The target is an mRNA cap-binding protein from Coccomyxa viridis.

Target sequence: MFFVMKEGILPMYEDEKNLNGGIWSFRVHRRRLQDTWNDLLLSLIGSTVYPDAAAVNGVSINPNTSVVKVWLQKCPEDPSRCEITDSIPNLLPGKAIFLRTRNGT

Starting antibody Fv, numbered sequentially along each chain (H: marks heavy-chain residues, L: light-chain residues, and target residues have no prefix): VH: EVQLQESGPSLVKPSQTLSLTCSVTGDTDDIDLVSWIRKFPGNKLEYMGYIDYKDKTKYHPSLKSRISITRDTSKNQHYLQLSSVTTEDTATYYCANEALDYWGEGTLVTVSA VL: DIVLTQSPATLSVTPGDSVSLSCRASQSVEFDLHWYQQKSHESPRLLIKYVMFLESGIPSRFSGSGSGTDFTLSINSVETEDFGMYFCQQEHGFPQTFGGGTKLEIK

Folding the sequences together gives this model.
């Protein structure tokens, strides 16, 4: 697993700074995984991943499962609508799953 | 929109090599990885390993010395070989996609003298 | 390997009962836990992915909950087509592993 997180935050559900938030999880095509990761990192640096850039704790990737995660410090107002940027090919908001870190959601 | 079908012999003698074929039809361009899974008598499921679109393989540690997974993209076929089989390899063998949401019908392989 | 322990091994119920099936992992699998149904002479069928998200075509009487090491599959008002085997599966670590299964049978 590879990750880029705010200083002092781990890509873990148990991390105190992740407890009140959640994760936007994307299964992406394996052949496009590296390009998707590179684009996501560029968007993270440019603060364009999510409308509330301060809410993003970081991003992670599992190359064994081809899953990309965007870690949020707080839950979105409407978790049925993914507001993660739609400008990254293969990172499809309509197929994303939101997972709350608190209470096993 | 993806179908998988296993084929091969249903009876294999101990010490021989079990060889199975997985034929993939439908939206084959969406298949980045094919997995092999087997179900033993008594309902125990075991993930055996995979081959991806770059021919990278990963195998269950207990099978690593005996297993080979290969593919032929021109035929949309994937192959499982398991060498030096014993009666403990008797199982129903399945192929599946990466997400394990599309499975073949399974094929029962009995290893018997 | 991550061991998944399912309980009970067998659950005998009358149609219309509501039931819960347990799956426990030997270490945290976070939300990387899925549920399958397998009826006699059929392939496994994915019911629920990532703990709680129903696959397309799965009836709303099925639901899932849990995180980390403790997970539950619930069926509200069991129907006759629900009898069969239920497996949990983790994809957090390699190899992916399955639970030993719970048989749901008519009382």
């Amino acid at each position: 697993m590879f990750f880029v997180m705010k200083e002092g935050i781990l890509p873990m559900y148990e991390d105190e700074k992740n407890l009140n938030g959640g994760i936007w999880s994307f299964r992406v095509h394996r052949r496009r995984l590296q390009d998707t990761w590179n684009d996501l990192l560029l968007s993270l640096i440019g603060s364009t991943v999510y409308p509330d850039a301060a809410a993003v704790n970081g991003v992670s990737i599992n190359p064994n499962t081809s899953v990309v995660k965007v870690w949020l410090q707080k839950c979105p107002e409407d978790p049925s609508r993914c507001e993660i940027t739609d400008s990254i090919p293969n990172l499809l908001p309509g197929k994303a799953i939101f997972l709350r870190t608190r209470n096993g959601t | 929109e993806v179908q998988l079908q296993e084929s091969g012999p249903s009876l294999v003698k101990p010490s021989q090599t079990l060889s199975l074929t997985c034929s993939v039809t439908g939206d084959t361009d969406d298949i980045d990885l094919v997995s092999w899974i087997r179900k033993f008598p008594g309902n125990k499921l075991e993930y055996m390993g995979y081959i991806d679109y770059k021919d990278k393989t990963k195998y269950h540690p207990s099978l690593k010395s005996r297993i080979s997974i290969t593919r032929d993209t021109s035929k949309n076929q994937h192959y499982l070989q398991l060498s030096s089989v014993t009666t403990e390899d008797t199982a129903t063998y399945y192929c599946a996609n990466e997400a394990l949401d599309y499975w073949g019908e399974g094929t029962l392989v009995t290893v018997s003298a | 390997d991550i061991v998944l322990t399912q309980s009970p091994a067998t659950l005998s119920v009358t149609p219309g009962d509501s039931v819960s099936l347990s799956c426990r992992a030997s270490q945290s699998v976070e939300f990387d836990l899925h549920w399958y149904q397998q009826k006699s002479h059929e392939s496994p069928r994915l019911l629920i992915k990532y703990v709680m998200f129903l696959e397309s075509g799965i009836p709303s009487r099925f639901s899932g909950s849990g995180s980390g090491t403790d997970f539950t599959l619930s069926i509200n008002s069991v129907e006759t087509e629900d009898f069969g085997m239920y497996f949990c599966q983790q994809e957090h670590g390699f190899p992916q592993t399955f639970g030993g299964g719970t048989k749901l049978e008519i009382k």

All structures and outcomes here were computed rather than measured, with each sequence change judged by how a predictive model scored the interface.

## Design 1: L:Ser28Asp

L:Ser28Asp, in CDR-L1, ranked worse than the starting Fv. The serine had only grazed Glu14, and with aspartate the complex could not be modelled reliably. Placing a carboxylate beside that glutamate may have introduced repulsion. The starting Fv remained the current lead.

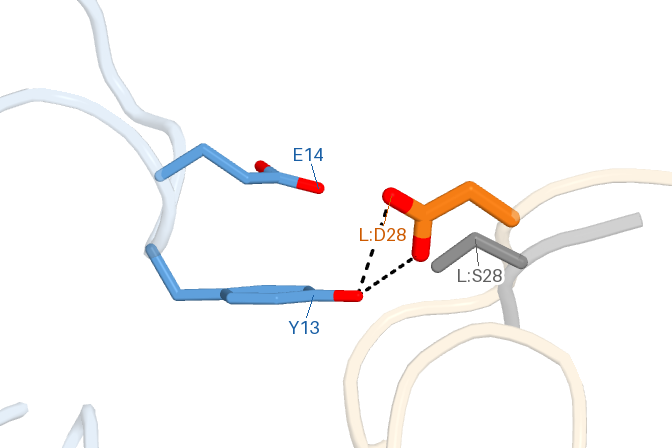
L:Ser28Asp near Tyr13 and Glu14, with the old side chain in gray, the new one in orange and target residues in blue. In every panel, a dashed line is a polar contact in that particular model; the text goes by what most predictions agree on, which may be fewer bonds.

## Design 2: H:Lys58Tyr and H:Glu98Tyr

The pairing of H:Lys58Tyr in CDR-H2 with H:Glu98Tyr in CDR-H3 was disfavored by the calculation. H:Lys58 had brushed Asn64, while H:Glu98 had formed a salt bridge with Arg30, on a target helix. No dependable binding mode emerged. A neutral tyrosine cannot replace that charge pair, which is a plausible cause, though either substitution could have contributed.

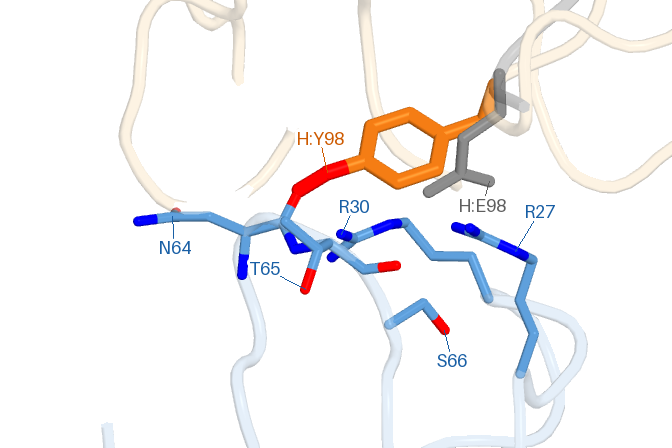
H:Glu98Tyr with Arg27, Arg30, Asn64, Thr65 and Ser66.

## Design 3: L:Phe53Met

L:Phe53Met, in CDR-L2, was inferior by the score. The phenylalanine had rested on Ile97 and Leu99, a hydrophobic patch on a target strand, and the variant's placement was uncertain. Methionine is also nonpolar, so the patch may prefer a flat, rigid ring to a flexible chain at this position.

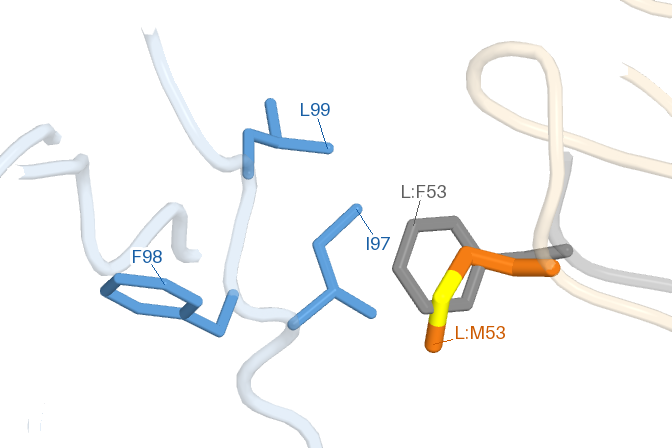
L:Phe53Met beside Ile97, Phe98 and Leu99.

## Design 4: H:Asp32Leu, H:Lys58Arg and L:Phe53Val

Together, H:Asp32Leu, H:Lys58Arg and L:Phe53Val ranked worse. H:Asp32, in CDR-H1, had lain against Arg30, hydrogen-bonded to its backbone and formed a salt bridge with Arg31. Leucine can make neither polar interaction, and valine offers Ile97 and Leu99 less surface than phenylalanine. Arginine kept the charge near Asn64. The model found no convincing arrangement, and the three effects could not be separated.

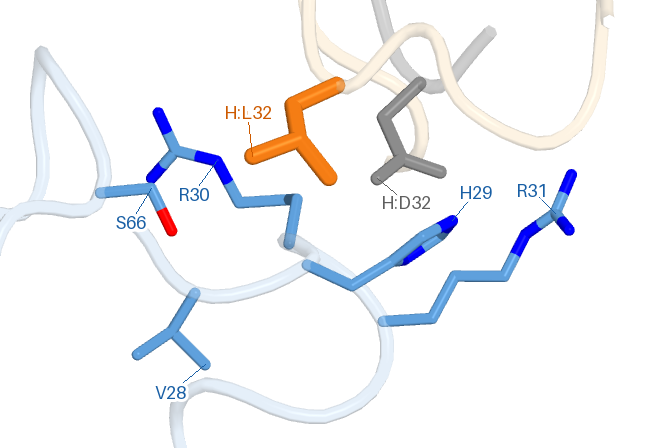
H:Asp32Leu among Val28, His29, Arg30, Arg31 and Ser66.

## Design 5: L:Glu91Gly

The calculation disfavored L:Glu91Gly, in CDR-L3. The glutamate had formed a salt bridge with Arg27, on a target strand, and without it the Fv was not docked with confidence. This single substitution suggested that Arg27 needs its acidic partner, although glycine may also have loosened the loop.

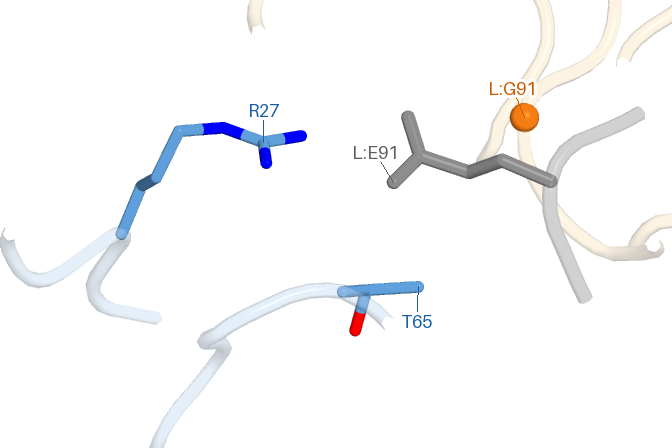
L:Glu91Gly next to Arg27 and Thr65.

## Design 6: H:Lys56Asp

H:Lys56Asp, in CDR-H2, ranked better and became the current lead. Neither residue made a lasting contact with the target, but nearby H:Tyr50 gained a hydrogen bond to Arg30. The benefit was presumably indirect: reversing the charge may have suited the loop to the basic Arg30–Arg31 region, or adjusted its shape.

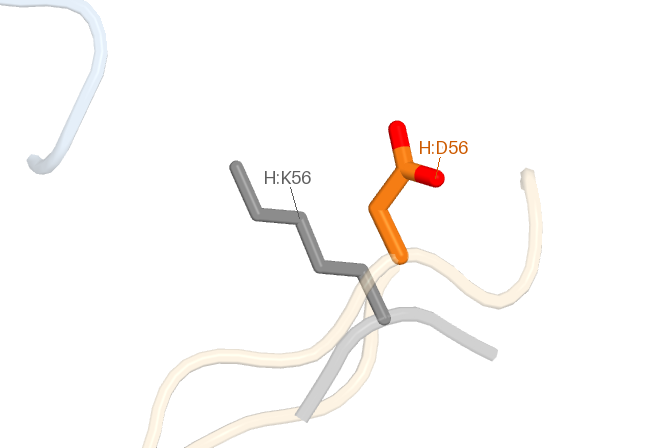
H:Lys56Asp, with no target residue close enough to be drawn.

## Design 7: H:Asp30Thr, H:Glu98Ser and L:Phe94Thr

Combining H:Asp30Thr, H:Glu98Ser and L:Phe94Thr gave a design inferior to the current lead by the score. H:Glu98 had engaged Arg30 through a salt bridge and Ser66 through a hydrogen bond, whereas serine merely skimmed Arg27. Arg30 also lost its bonds to H:Tyr50 and H:Asp52. In CDR-H1, H:Thr30 gave up a faint contact with His29, which neighboring residues picked up, and in CDR-L3, L:Thr94 turned a marginal contact with Asn64 into a hydrogen bond. The losses around Arg30 probably outweighed these gains.

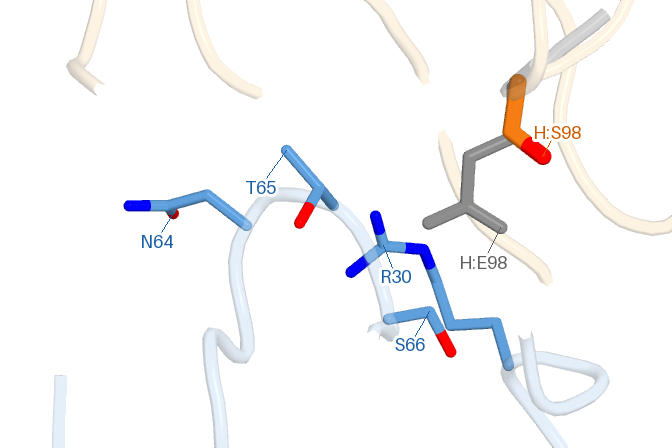
H:Glu98Ser with Arg30, Asn64, Thr65 and Ser66.

## Design 8: H:Lys58Leu

H:Lys58Leu ranked far worse. In the current lead, the lysine donated a hydrogen bond to Asn64, in a target loop. A leucine side chain cannot do this, and the predicted complex became unreliable. The position appeared to need a long, polar side chain.

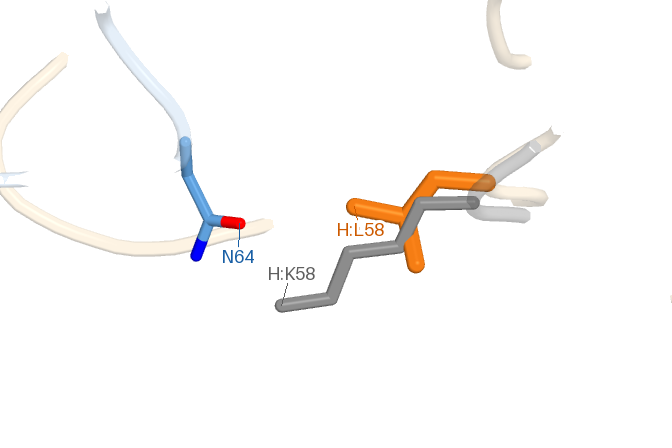
H:Lys58Leu beside Asn64.

## Design 9: H:Leu33Ile, H:Tyr50Trp and L:Glu91Ile

The set of H:Leu33Ile, H:Tyr50Trp and L:Glu91Ile was strongly disfavored by the calculation. H:Leu33, in CDR-H1, and H:Tyr50 had both pressed against Arg30, with the tyrosine also hydrogen-bonding to it. L:Glu91 had paired with Arg27 and contacted Thr65. No trustworthy structure resulted. Removing that acid echoed design 5, but reshaping two neighbors of Arg30 may have added to the cost.

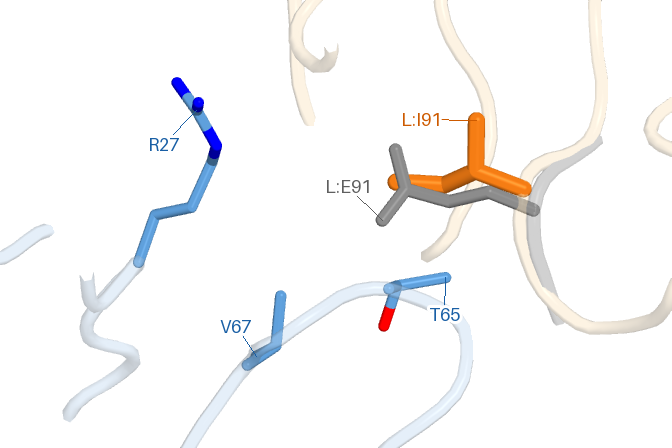
L:Glu91Ile near Arg27, Thr65 and Val67.

## Design 10: L:Glu30Met and L:Phe53His

With L:Glu30Met and L:Phe53His, the design was superior by the score and became the current lead. L:Glu30, in CDR-L1, had touched Tyr13 and formed a salt bridge with Lys69, but sat close to the like-charged Glu14. Methionine gave up the bridge, removed that repulsion and lay against both Tyr13 and Trp71, aromatic partners suited to its nonpolar chain. L:His53 kept a ring on Ile97 and traded the Leu99 contact for a hydrogen bond to the Phe98 backbone.

Elsewhere, L:Ser67 gained a hydrogen bond to Tyr13, the L:Glu91 backbone gained one to Asn62, and L:His92 reached Met1, while L:Tyr50 lost its bond to Arg27. The improvement could be credited only to the pair.

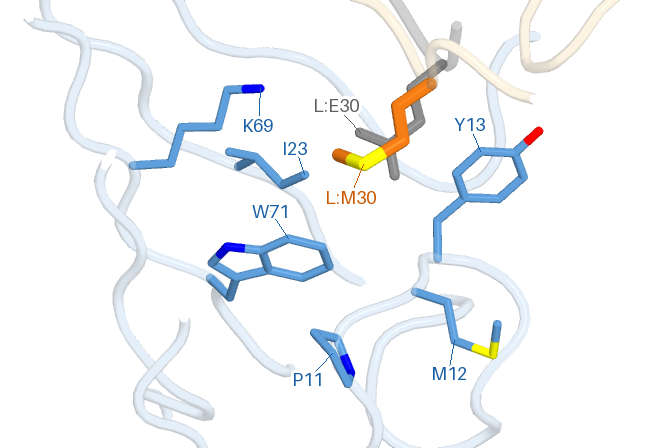
L:Glu30Met with Tyr13, Ile23, Lys69 and Trp71.

## Design 11: L:Asp32Ser, L:Tyr50Gln and L:Glu91Tyr

L:Asp32Ser, L:Tyr50Gln and L:Glu91Tyr together ranked far worse. L:Asp32, in CDR-L1, had formed a salt bridge with Lys69, L:Tyr50, in CDR-L2, had covered Ile97 and Leu99, and L:Glu91 had paired with Arg27. The model could not settle on a binding mode. Removing two acids from a basic surface while presenting a polar amide to a hydrophobic patch offered several possible reasons.

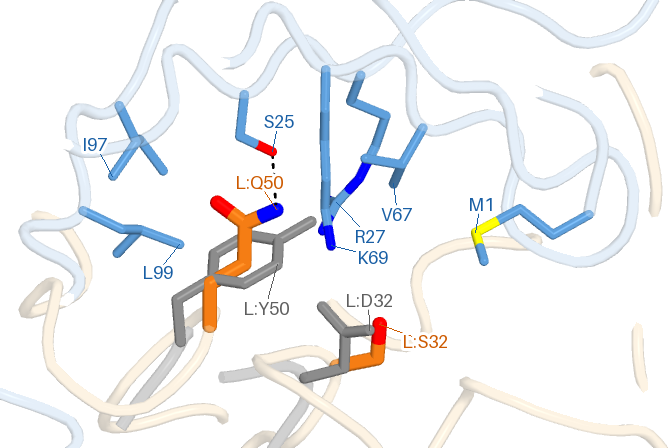
L:Tyr50Gln and L:Asp32Ser facing Arg27, Val67, Lys69, Ile97 and Leu99.

## Design 12: H:Asp32Glu and L:Phe94Gln

H:Asp32Glu with L:Phe94Gln was markedly inferior by the score. The glutamate kept the backbone hydrogen bond to Arg30 and touched His29, but lost all of the aspartate's contacts with Arg31, including the salt bridge. Arg30 also parted from H:Tyr50 and H:Asp52. L:Gln94 still lay against Asn64, as phenylalanine had, and L:Phe31 gained contact with Arg100. The pattern suggested that one extra methylene misplaced the acid, though that substitution was not tested alone.

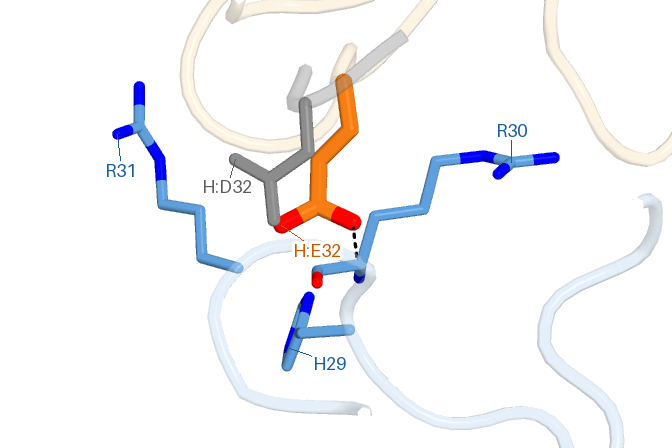
H:Asp32Glu beside His29, Arg30 and Arg31.

## Design 13: H:Asp32Tyr, H:Tyr50Leu and L:Met30Phe

The calculation heavily disfavored the combination of H:Asp32Tyr, H:Tyr50Leu and L:Met30Phe. H:Asp32 had gripped Arg30 and Arg31, H:Tyr50 had hydrogen-bonded to Arg30 and Asn64, and L:Met30 had fitted against Tyr13 and Trp71. The new contacts were too uncertain to read. Loss of the aspartate was again a likely contributor, and a rigid phenylalanine may have fitted less easily than methionine.

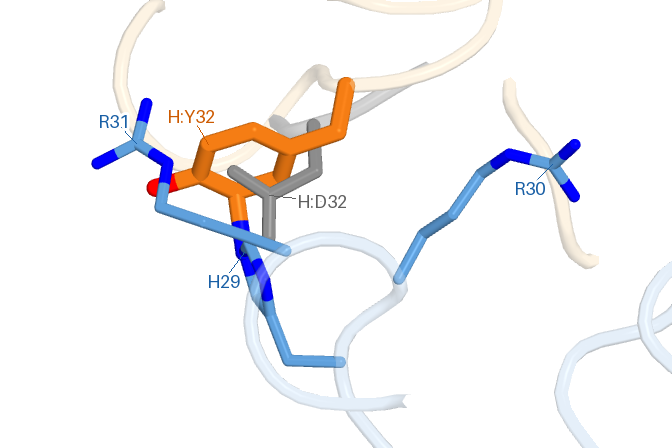
H:Asp32Tyr against His29, Arg30 and Arg31.

## Design 14: L:Tyr50Phe

L:Tyr50Phe ranked about level with the current lead, which was retained. The ring stayed on Ile97 and exchanged Leu99 for Val67. Small shifts elsewhere included a new hydrogen bond from L:Glu91 to Thr65 and a lost one between the L:Gly68 backbone and Tyr13. The hydroxyl appeared dispensable, consistent with a mainly hydrophobic role for this position.

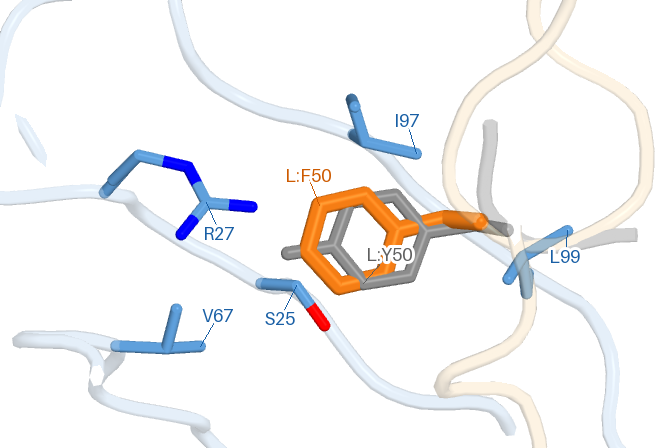
L:Tyr50Phe with Arg27, Val67, Ile97 and Leu99.

## Design 15: L:Met30Glu and L:Met52Ser

Pairing L:Met30Glu with L:Met52Ser ranked worse. The restored glutamate regained its bridge to Lys69, but left Trp71 and again sat near Glu14. In CDR-L2, serine lost the methionine's contact with Asn103. The contacts that L:Ser67, L:Glu91 and L:His92 had gained in design 10 disappeared, and the bond from L:Tyr50 to Arg27 returned. This reversal pointed to L:Met30 as a source of the earlier gain, although the second substitution left some doubt.

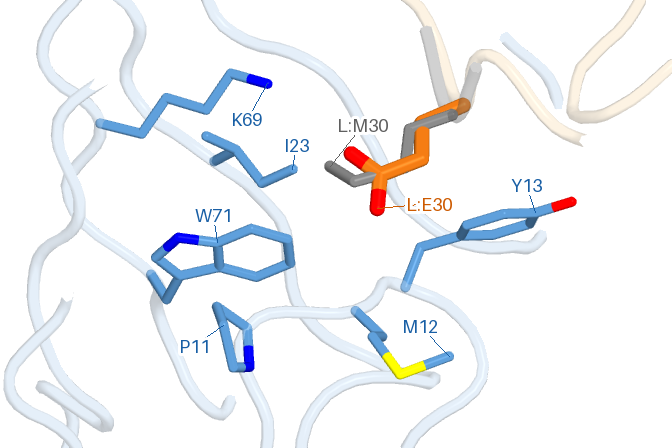
L:Met30Glu with Tyr13, Ile23, Lys69 and Trp71.

## Design 16: H:Tyr50Pro, L:Tyr50Leu and L:Gln96Arg

The combination of H:Tyr50Pro, L:Tyr50Leu and L:Gln96Arg was favored by the calculation and became the current lead. L:Leu50 preserved the nonpolar contacts with Ile97 and Leu99. H:Pro50 gave up the tyrosine's hydrogen bonds to Arg30 and Asn64, while H:Glu98 settled against Arg30. In CDR-L3, a glutamine that had grazed Thr65 became an arginine close to the like-charged Arg27. H:Lys58 also lost its packing on Asn64, and L:His53 its bond to Phe98. These contacts did not explain the improvement, and no one substitution could be credited.

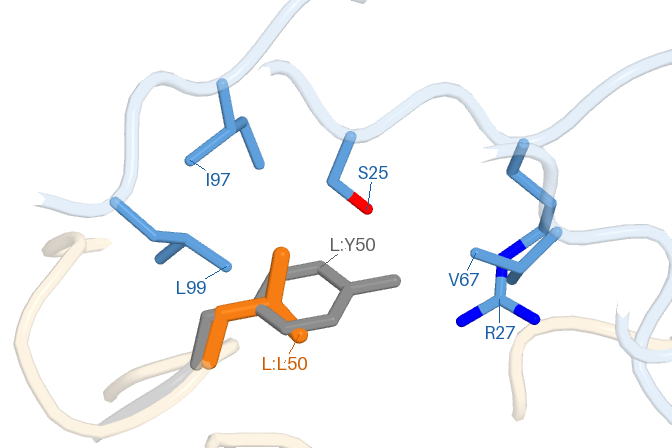
L:Tyr50Leu with Arg27, Val67, Ile97 and Leu99.

Design 16 was the best overall, ranking far better than the starting Fv with a confidently predicted interface. It carried H:Tyr50Pro, H:Lys56Asp, L:Glu30Met, L:Tyr50Leu, L:Phe53His and L:Gln96Arg.

Its sequence: VH: EVQLQESGPSLVKPSQTLSLTCSVTGDTDDIDLVSWIRKFPGNKLEYMGPIDYKDDTKYHPSLKSRISITRDTSKNQHYLQLSSVTTEDTATYYCANEALDYWGEGTLVTVSA VL: DIVLTQSPATLSVTPGDSVSLSCRASQSVMFDLHWYQQKSHESPRLLIKLVMHLESGIPSRFSGSGSGTDFTLSINSVETEDFGMYFCQQEHGFPRTFGGGTKLEIK

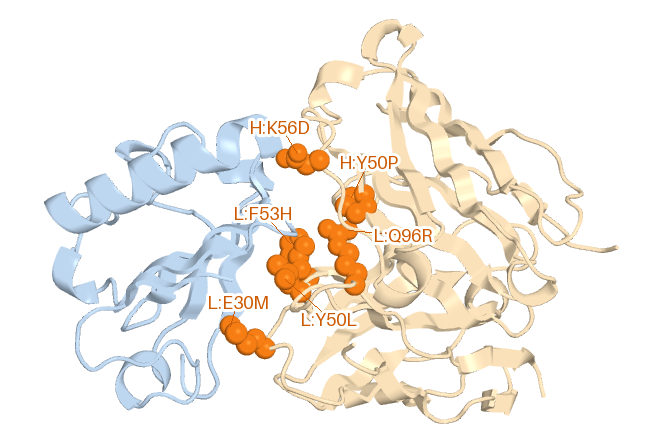
The whole final complex, with the target in pale blue, the binder in pale orange and the side chains that differ from the start as orange spheres.

The predictions favored a binder that met this target's basic residues with well-placed acids: H:Asp32 at Arg31 and the adjoining backbone, H:Asp52 and H:Glu98 at Arg30, L:Glu91 at Arg27, and L:Asp32 at Lys69. Every design that replaced H:Asp32, H:Glu98, L:Asp32 or L:Glu91 ranked worse, even with glutamate for aspartate, though only L:Glu91 was tested alone. H:Leu33 and H:Tyr53 packed around Arg30. The calculation also preferred lysine as a hydrogen-bond donor to Asn64 at H:58, and aspartate over lysine at H:56, outside direct contact.

On the light-chain side, the predictions favored nonpolar cover for Ile97 and Leu99, with tyrosine, phenylalanine or leucine at L:50 and a ring at L:53, alongside L:Phe31 on Tyr13 and Leu99. Methionine at L:30 suited Trp71. They argued against acids near Glu14 at L:28 or L:30, leucine at H:58, methionine at L:53, and any trade that left Arg27, Arg30 or Arg31 short of acidic partners.